# Edits to a minibinder against a Bacillota ASCH domain-containing protein

The target was an ASCH domain-containing protein from Bacillota.

Target sequence: MESTVKVLSLKEPWASLIAFGPKRIETRSWRTRYRGPLYIHASAARPSRSDPHIRELSELLPGREPACGLILCRCLLTGCVPMDEEFLSSMTDPTERLCGEYAPGRFAWLLGDVQVLSEPVPAKGRLGIWTFTLPDSQL

Starting binder sequence: QFSERKIDKVIKEILSDFTEEEKEFIKEMLKQDGGIESIEEEIDRSVDDPEKKSVREFLKKLEQ

Predicted starting complex, target first:
């Protein structure tokens, strides 16, 4: 038996930083009104491992290999906050700032209740928030 | 701002490989200031298929 779920694609290491690491705010240039269960997909796109920023992020995930084309976890999308001057001055968590892009005109998507799937699910990455059919054992 | 008719015409001609959900996402982004940059960012983050990364031609057609 199967159910449809909402999915968001991210590159590694950002997807793994949500699933296995400390990242709980996703930063995007667009807002959403969706609230509720959200599955996190690690796209097959591969950032350069020689990039110093990627190396710094990878230190938050010791011993883990990047995922490739896999749904890793479920979380709960609880908020979508515009990054105005007040937000940017008050959001000072250095780990979240390392794990996202904080700039005027962008949006902070607040994620909670992260639950890693018992088995990662292969899927092709898609734009925006997209629907996918999962077996009920992964709900 | 682009008209919805022009967006629909160019989407039909160029983005046939995108799902209907993806086409709708693109339409919503094009209604926003800075939407072209947002589409480019999303392609870079989430699309595994090299053919879908050729969305640049789609954006050029819209600007005509």
């Amino acid at each position: 038996m199967e159910s449809t779920v909402k999915v968001l694609s991210l590159k590694e290491p950002w997807a793994s930083l949500i699933a296995f690491g400390p990242k709980r705010i996703e930063t995007r240039s667009w807002r959403t009104r969706y609230r509720g269960p959200l599955y996190i997909h690690a796209s097959a796109a591969r950032p350069s491992r020689s990039d110093p920023h990627i190396r710094e992020l990878s230190e938050l995930l010791p011993g883990r290999e990047p995922a490739c084309g896999l749904i890793l976890c479920r979380c709960l999308l609880t908020g979508c906050v515009p990054m105005d001057e007040e937000f940017l001055s008050s959001m000072t968590d250095p780990t979240e700032r390392l794990c996202g892009e904080y700039a005027p005109g962008r949006f902070a998507w607040l994620l909670g209740d992260v639950q890693v799937l018992s088995e990662p699910v292969p899927a092709k990455g898609r734009l925006g928030i997209w629907t996918f059919t999962l077996p009920d054992s992964q709900l | 701002q682009f008209s919805e008719r022009k967006i629909d015409k160019v989407i039909k001609e160029i983005l046939s490989d995108f799902t209907e959900e993806e086409k709708e996402f693109i339409k919503e982004m094009l209604k926003q200031d800075g939407g072209i940059e947002s589409i480019e960012e999303e392609i870079d983050r989430s699309v595994d298929d090299p053919e879908k990364k050729s969305v640049r031609e789609f954006l050029k057609k819209l600007e005509q």

Every structure and binding outcome reported here was predicted by computation, and none was measured.

(1) The first candidate, p.Phe25Tyr + p.Lys52Asp, was predicted to hurt binding. In binder helix 2, Tyr25 lay against target Trp30, Leu127 and Gly128, as phenylalanine had. In helix 4, Lys52 had been near the like-charged target Arg126, whereas Asp52 made no stable contact. These contacts did not explain the loss, and the starting design remained the current lead.

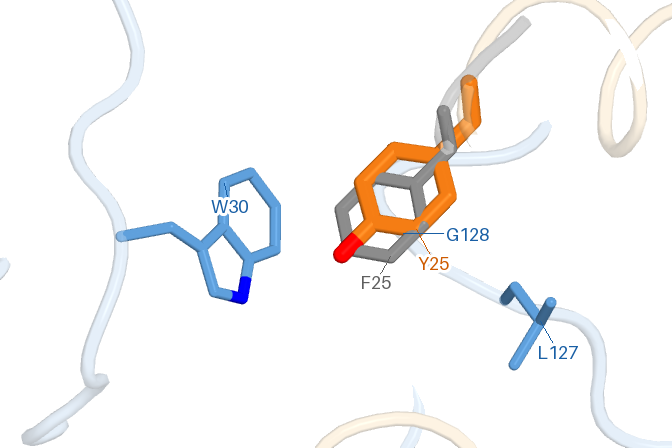
The p.Phe25Tyr edit, with the old side chain in gray, the new one in orange, and target Trp30, Leu127 and Gly128 in blue. Each close-up shows one of several predicted models, with close polar atoms joined by dashes; the description keeps to bonds found in a majority of the models.

(2) Under p.Arg45Trp + p.Asp48Asn + p.Asp49Leu, the modelled interface became neither stronger nor weaker. In helix 3, Arg45 had formed a salt bridge with target Glu26 and a hydrogen bond to the Thr27 backbone. Tryptophan traded these for packing against target Leu10, Lys11 and Trp14, which may have compensated. Binder Asn48 lost the aspartate's hydrogen bonds to the target backbone, and position 49 stayed out of contact. The edits were not kept.

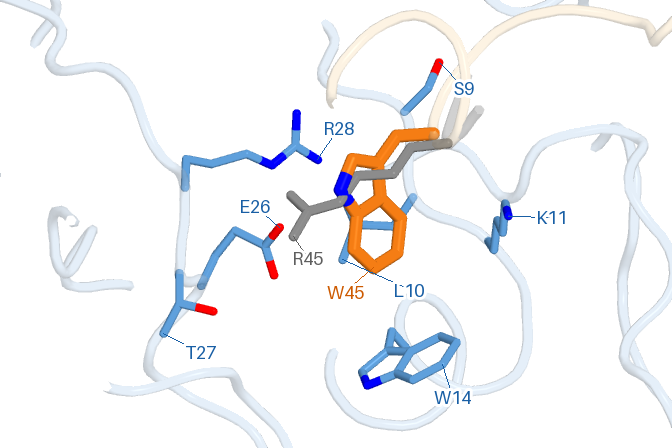
The p.Arg45Trp edit among target Leu10, Lys11, Trp14, Glu26 and Arg28.

(3) Carrying p.Ser46Ala, the binder was expected to attach about as firmly as before. Removing this helix 3 hydroxyl replaced a hydrogen bond to the target Arg126 backbone with packing against the same residue. The exchange appeared to be even, and the current lead stood.

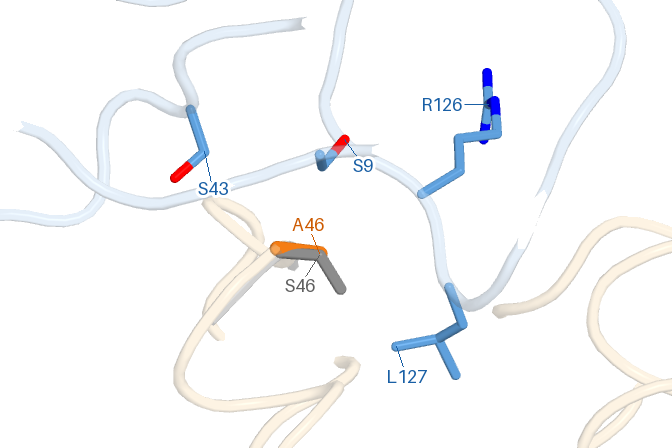
The p.Ser46Ala edit near target Ser9, Ser43, Arg126 and Leu127.

(4) Introduced into the current lead, p.Glu41Val was neutral for predicted binding. Glu41, in helix 3, had hydrogen-bonded to target Ser29 and paired with Arg106, while lying near the acidic Glu101. Valine made no lasting contact, and binder Arg45 and Ser46 also lost polar contacts. Relief of charge repulsion may have offset these losses. The edit was not retained.

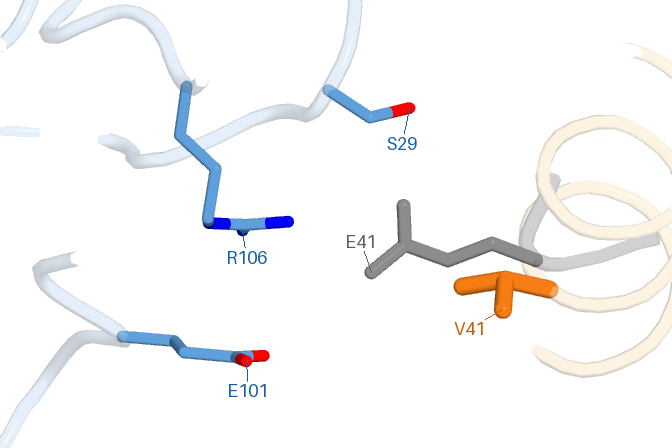
The p.Glu41Val edit with target Ser29, Glu101 and Arg106.

(5) The next candidate, p.Glu22Tyr + p.Asp48Tyr, was predicted to hurt binding severely and was discarded. Glu22, in helix 2, had rested against target Arg126 and Leu127 and bonded to the Leu127 backbone. Binder loop residue Asp48 had bonded to the backbone of target Ala44 and Gly125. The edited binder could not be placed reliably, so crowding by either aromatic ring was only a possible cause.

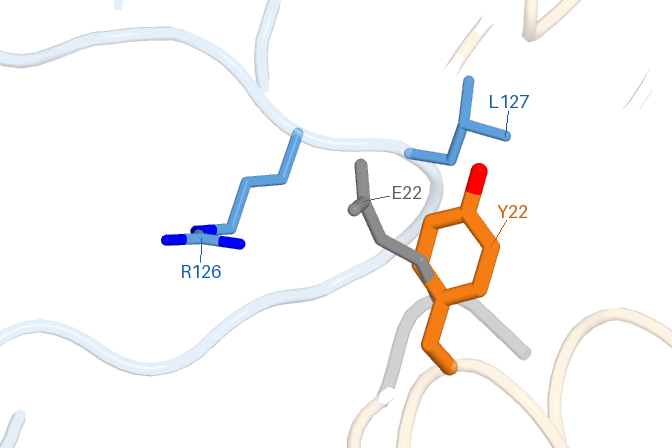
The p.Glu22Tyr edit beside target Arg126 and Leu127.

(6) Under p.Glu22Asp + p.Phe25Tyr, the computed strength of the interface was essentially unchanged. The shorter Asp22 kept the bond to the target Leu127 backbone and gained a salt bridge with Arg126, while binder Tyr25 preserved the ring's packing. Elsewhere, binder Glu51 paired with target Lys124, and binder Phe18 left target Leu127. Tyrosine thus seemed tolerable at position 25 in this combination, but neither edit was adopted.

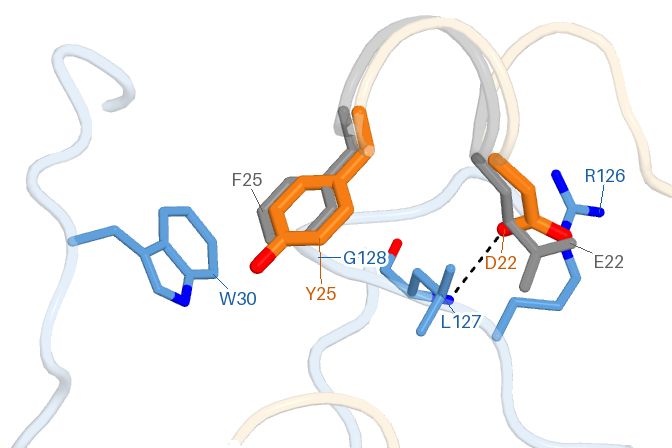
The p.Glu22Asp + p.Phe25Tyr edits with target Trp30, Arg126, Leu127 and Gly128.

(7) Carrying p.Phe25Ile, the binder was predicted to attach less firmly. Isoleucine still touched target Leu127 but no longer reached Trp30 or Gly128. Binder Phe18, Thr19 and Glu21 lost contacts too, suggesting that the broad aromatic ring helped seat helix 2 and the preceding loop. Phe25 was retained.

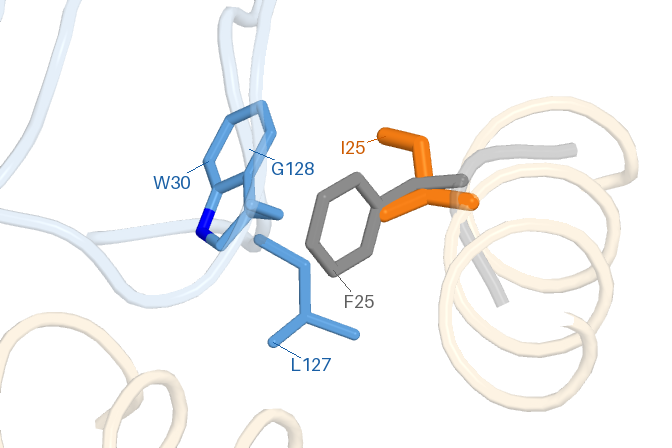
The p.Phe25Ile edit with target Trp30, Leu127 and Gly128.

(8) Introduced into the current lead, p.Phe25Gly was a large setback for predicted binding and was rejected. Glycine kept none of the ring's contacts with target Trp30, Leu127 and Gly128. New packing by binder Met29 and Gln32, and a salt bridge from Glu21 to target Lys6, apparently could not compensate. The flexibility of glycine may also have destabilized the helix.

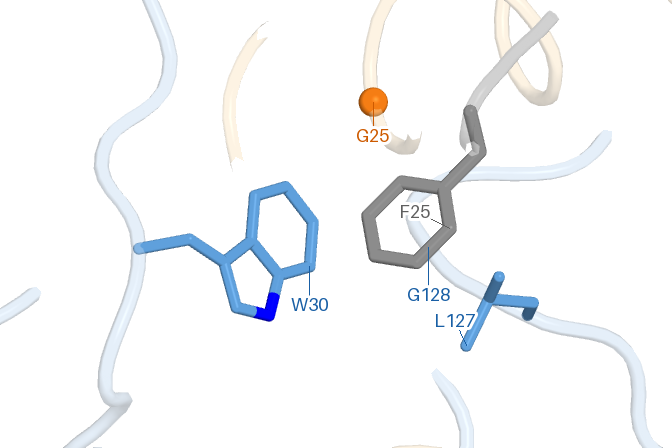
The p.Phe25Gly edit with target Trp30, Leu127 and Gly128.

(9) The combination p.Glu42Lys + p.Ile43Thr + p.Arg45Lys was computed to harm binding greatly and was dropped. In helix 3, Glu42 had paired with target Arg28 and hydrogen-bonded to Trp30. Binder Ile43 had only grazed target Leu127, and binder Arg45 had paired with target Glu26. No dependable bound arrangement emerged. Placing a positive Lys42 beside target Arg28 was a plausible cause, although that edit was not isolated.

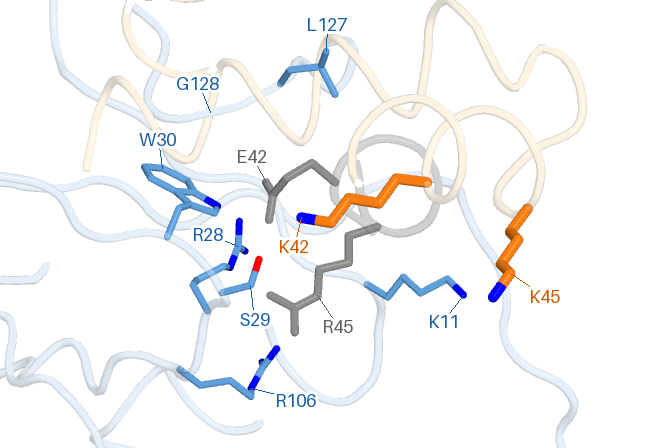
The p.Glu42Lys + p.Arg45Lys edits, laid onto the earlier design's pose, with target Lys11, Arg28, Trp30 and Arg106.

(10) Under p.Phe25Val, the predicted interface became weaker. Like isoleucine, valine reached only target Leu127, and binder Phe18, Thr19 and Glu21 again lost contacts. Hydrophobicity alone therefore seemed insufficient here, probably because a branched aliphatic side chain could not extend to target Trp30 and Gly128. The current lead was unchanged.

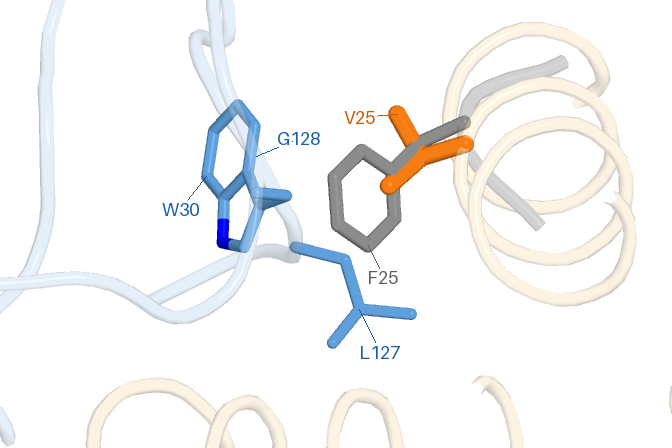
The p.Phe25Val edit with target Trp30, Leu127 and Gly128.

(11) Carrying p.Glu22Ser, the binder was expected to attach more firmly. Serine gave up the glutamate's packing and backbone hydrogen bond, and only brushed target Arg126 and Leu127. Binder Phe18 and Ser46 also lost contacts, but Val47 settled against target Arg126 and binder Glu51 paired with target Lys124. A smaller side chain may have let the binder sit better, though the same gains had appeared without benefit in candidate 6 and were not a full explanation. This candidate became the current lead.

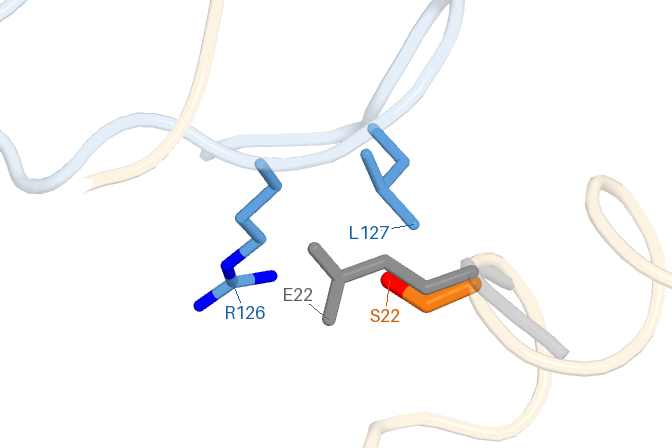
The p.Glu22Ser edit beside target Arg126 and Leu127.

(12) Introduced into this new lead, p.Phe25Tyr + p.Asp44Tyr was a major setback for modelled binding. Tyr25 kept target Trp30 and Leu127 but lost Gly128. In helix 3, Tyr44 hydrogen-bonded to target Lys11, which aspartate had scarcely touched in this lead. Despite other new polar contacts, binder Glu21 lost its bonds to target Thr131, and binder Glu41 its bond to the target Ser29 backbone. Added bulk at either position may have shifted the binder, and both edits were discarded.

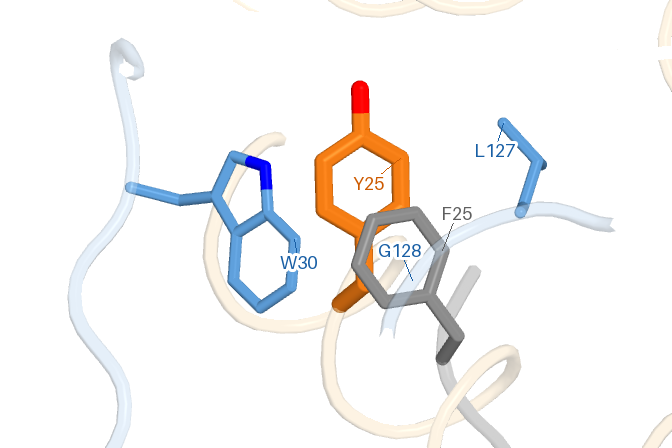
The p.Phe25Tyr edit with target Trp30, Leu127 and Gly128.

(13) The pair p.Arg45Lys + p.Ser46Ala was predicted to help binding. Lys45 reproduced the arginine's contacts, including the salt bridge with target Glu26, and still lay near the positive Arg28 and Arg106. Binder Ala46 packed against target Leu127, where serine had made only glancing contacts. Binder Ser38 and Glu41 gained packing against target Trp30 and Arg28, respectively. The slimmer lysine may have fitted this basic patch better, but alanine had been tested alone only before p.Glu22Ser, so credit could not be assigned. Both edits were carried forward.

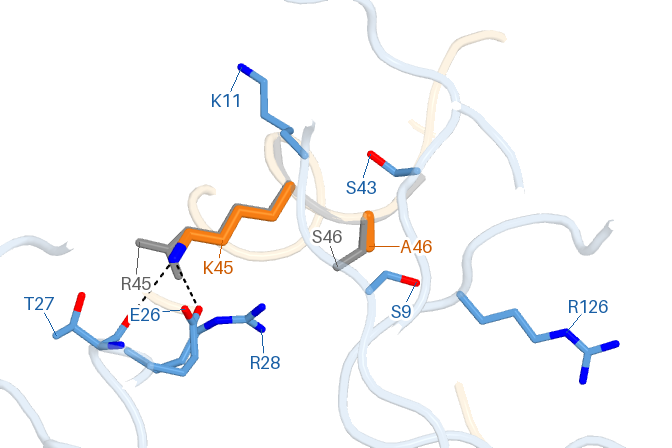
The p.Arg45Lys + p.Ser46Ala edits among target Glu26, Thr27, Arg28, Ser43 and Arg126.

(14) Under p.Ile14Tyr + p.Val47Leu + p.Glu63Gln, the computed interface became stronger. In the loop after helix 3, Val47 had touched target Arg126 and Leu127, whereas leucine engaged only Leu127. Binder positions 14 and 63, in helices 1 and 4, had no persistent target contact before or after. Binder Glu42 gained packing against target Arg28. A better hydrophobic fit or an effect on the binder's own fold was possible, but the contacts did not settle the cause. All three edits entered the current lead.

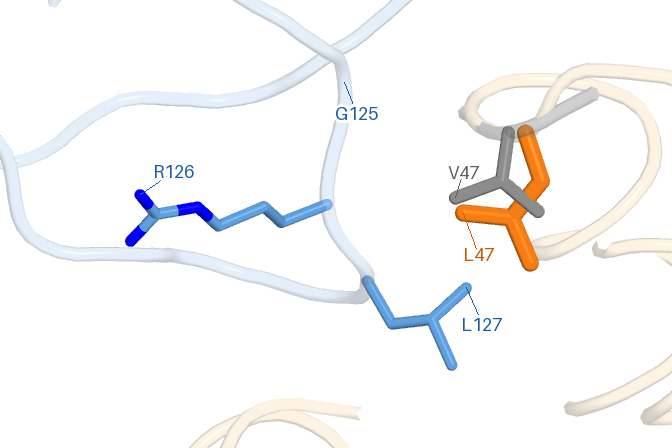
The p.Val47Leu edit beside target Gly125, Arg126 and Leu127.

(15) Carrying p.Glu41His, the binder was predicted to attach with roughly equal firmness. Histidine lost the glutamate's contacts with target Arg28, Ser29 and Arg106, and binder Lys45 lost its salt bridge with target Glu26. As with valine, removing a negative charge near target Glu101 may have balanced the cost. The edit was not kept.

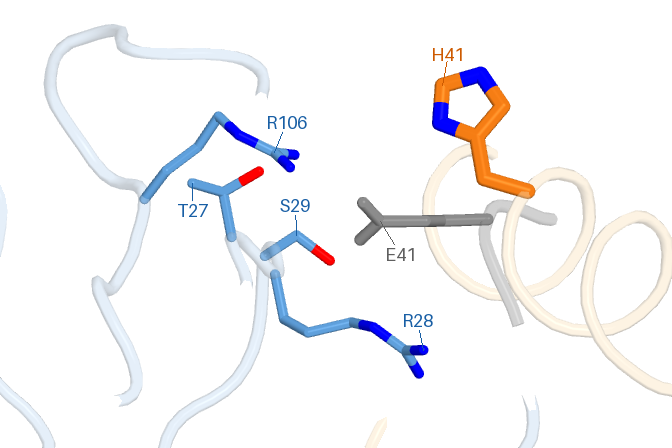
The p.Glu41His edit with target Thr27, Arg28, Ser29 and Arg106.

(16) Introduced together, p.Glu41Arg + p.Glu42Ile + p.Asp48Gly were a severe setback for predicted binding and were rejected. The replaced acids had formed salt bridges with target Arg106, Arg28 and Lys124, respectively, and the candidate had no trustworthy placement on the target. Lost charge complementarity was a likely reason. As in candidate 9, Glu42 had been removed, but its share of the effect was unknown.

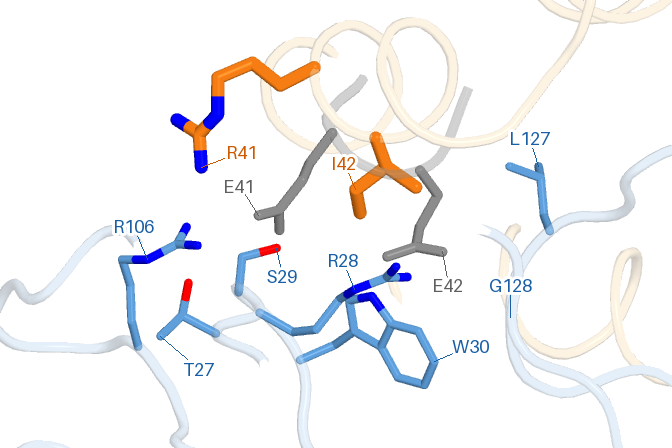
The p.Glu41Arg + p.Glu42Ile edits with target Arg28, Ser29, Trp30 and Arg106.

(17) The edit p.Ser38Ile made no appreciable difference to predicted binding. In helix 3, a hydrogen bond to target Ser29 gave way to packing against Trp30, and binder Glu41 lost its bond to the target Ser29 backbone. The hydrophobic gain seemed to match the polar losses, and Ser38 was retained.

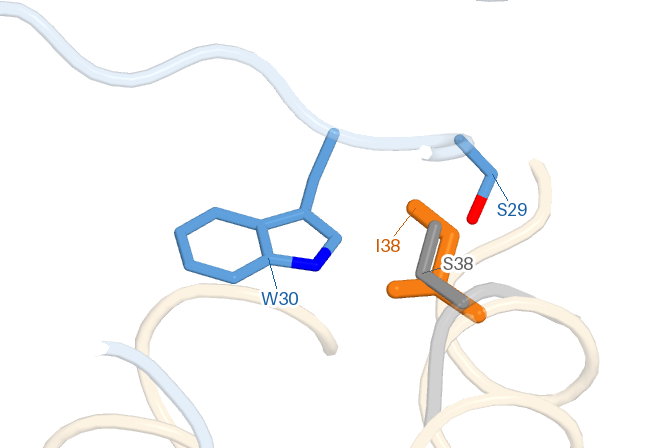
The p.Ser38Ile edit beside target Ser29 and Trp30.

(18) Under p.Glu21Gln + p.Ile26Tyr + p.Lys45Ser, the modelled interface became much weaker. In helix 2, Gln21 kept a hydrogen bond to target Thr131 but moved its backbone bond to Ile129 and its packing to Trp130. Binder Tyr26 lay against target Leu127, as isoleucine had. Binder Ser45 kept its main-chain bond to target Ser43 but lost the Glu26 salt bridge and Arg28 packing. Shortening this side chain may have mattered, since the uncharged but large tryptophan had been tolerated in candidate 2, although the other edits could have contributed. None was kept.

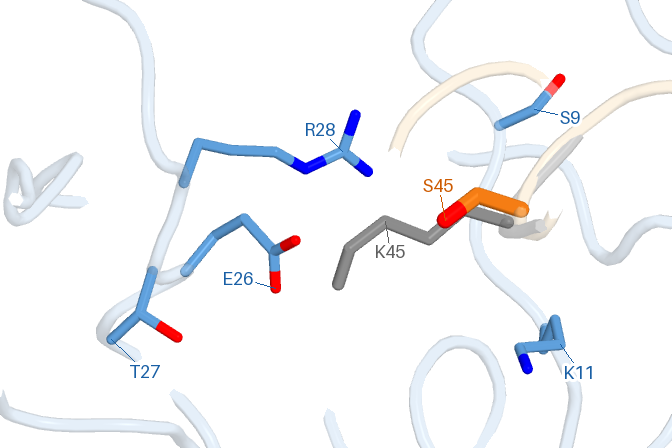
The p.Lys45Ser edit among target Ser9, Lys11, Glu26, Thr27 and Arg28.

The best design overall was candidate 14, which carried p.Ile14Tyr + p.Glu22Ser + p.Arg45Lys + p.Ser46Ala + p.Val47Leu + p.Glu63Gln. It was predicted to bind far better than the starting design, and its interface was modelled with confidence.

Final binder sequence: QFSERKIDKVIKEYLSDFTEESKEFIKEMLKQDGGIESIEEEIDKALDDPEKKSVREFLKKLQQ

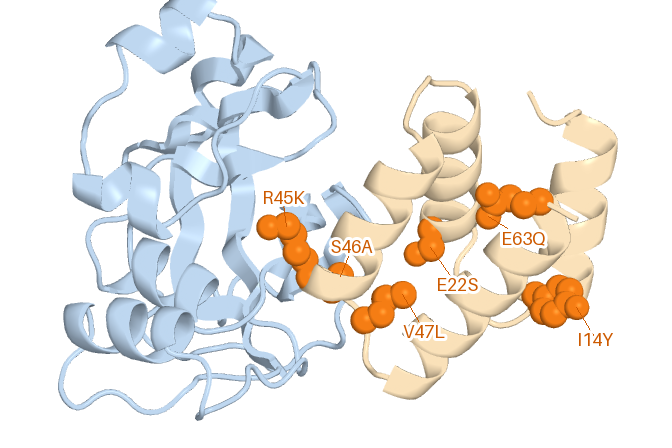
The whole final complex, with the target in pale blue, the binder in pale orange, and side chains that differ from the start as orange spheres.

The predictions favored a hydrophobic center built on an aromatic ring at binder position 25, preferably phenylalanine, spanning target Trp30, Leu127 and Gly128. Binder Ile26, Met29 and Leu47 surrounded it. They also favored a small serine at position 22 and, as a pair, alanine at 46 with a long, positive lysine at 45 reaching target Glu26. Acidic binder residues completed the interface: Glu42 met target Arg28 and Trp30, Asp44 met target Lys11, Asp48 and Glu51 met target Lys124, and Glu21 bonded to target Thr131. Positions 38 and 41 tolerated the single edits tried.

The clearest thing to avoid was a smaller, nonaromatic residue at position 25. On the less direct evidence of combined edits, the predictions also disfavored replacing Glu42, shortening position 45 to serine, and placing tyrosine at positions 22, 44 or 48.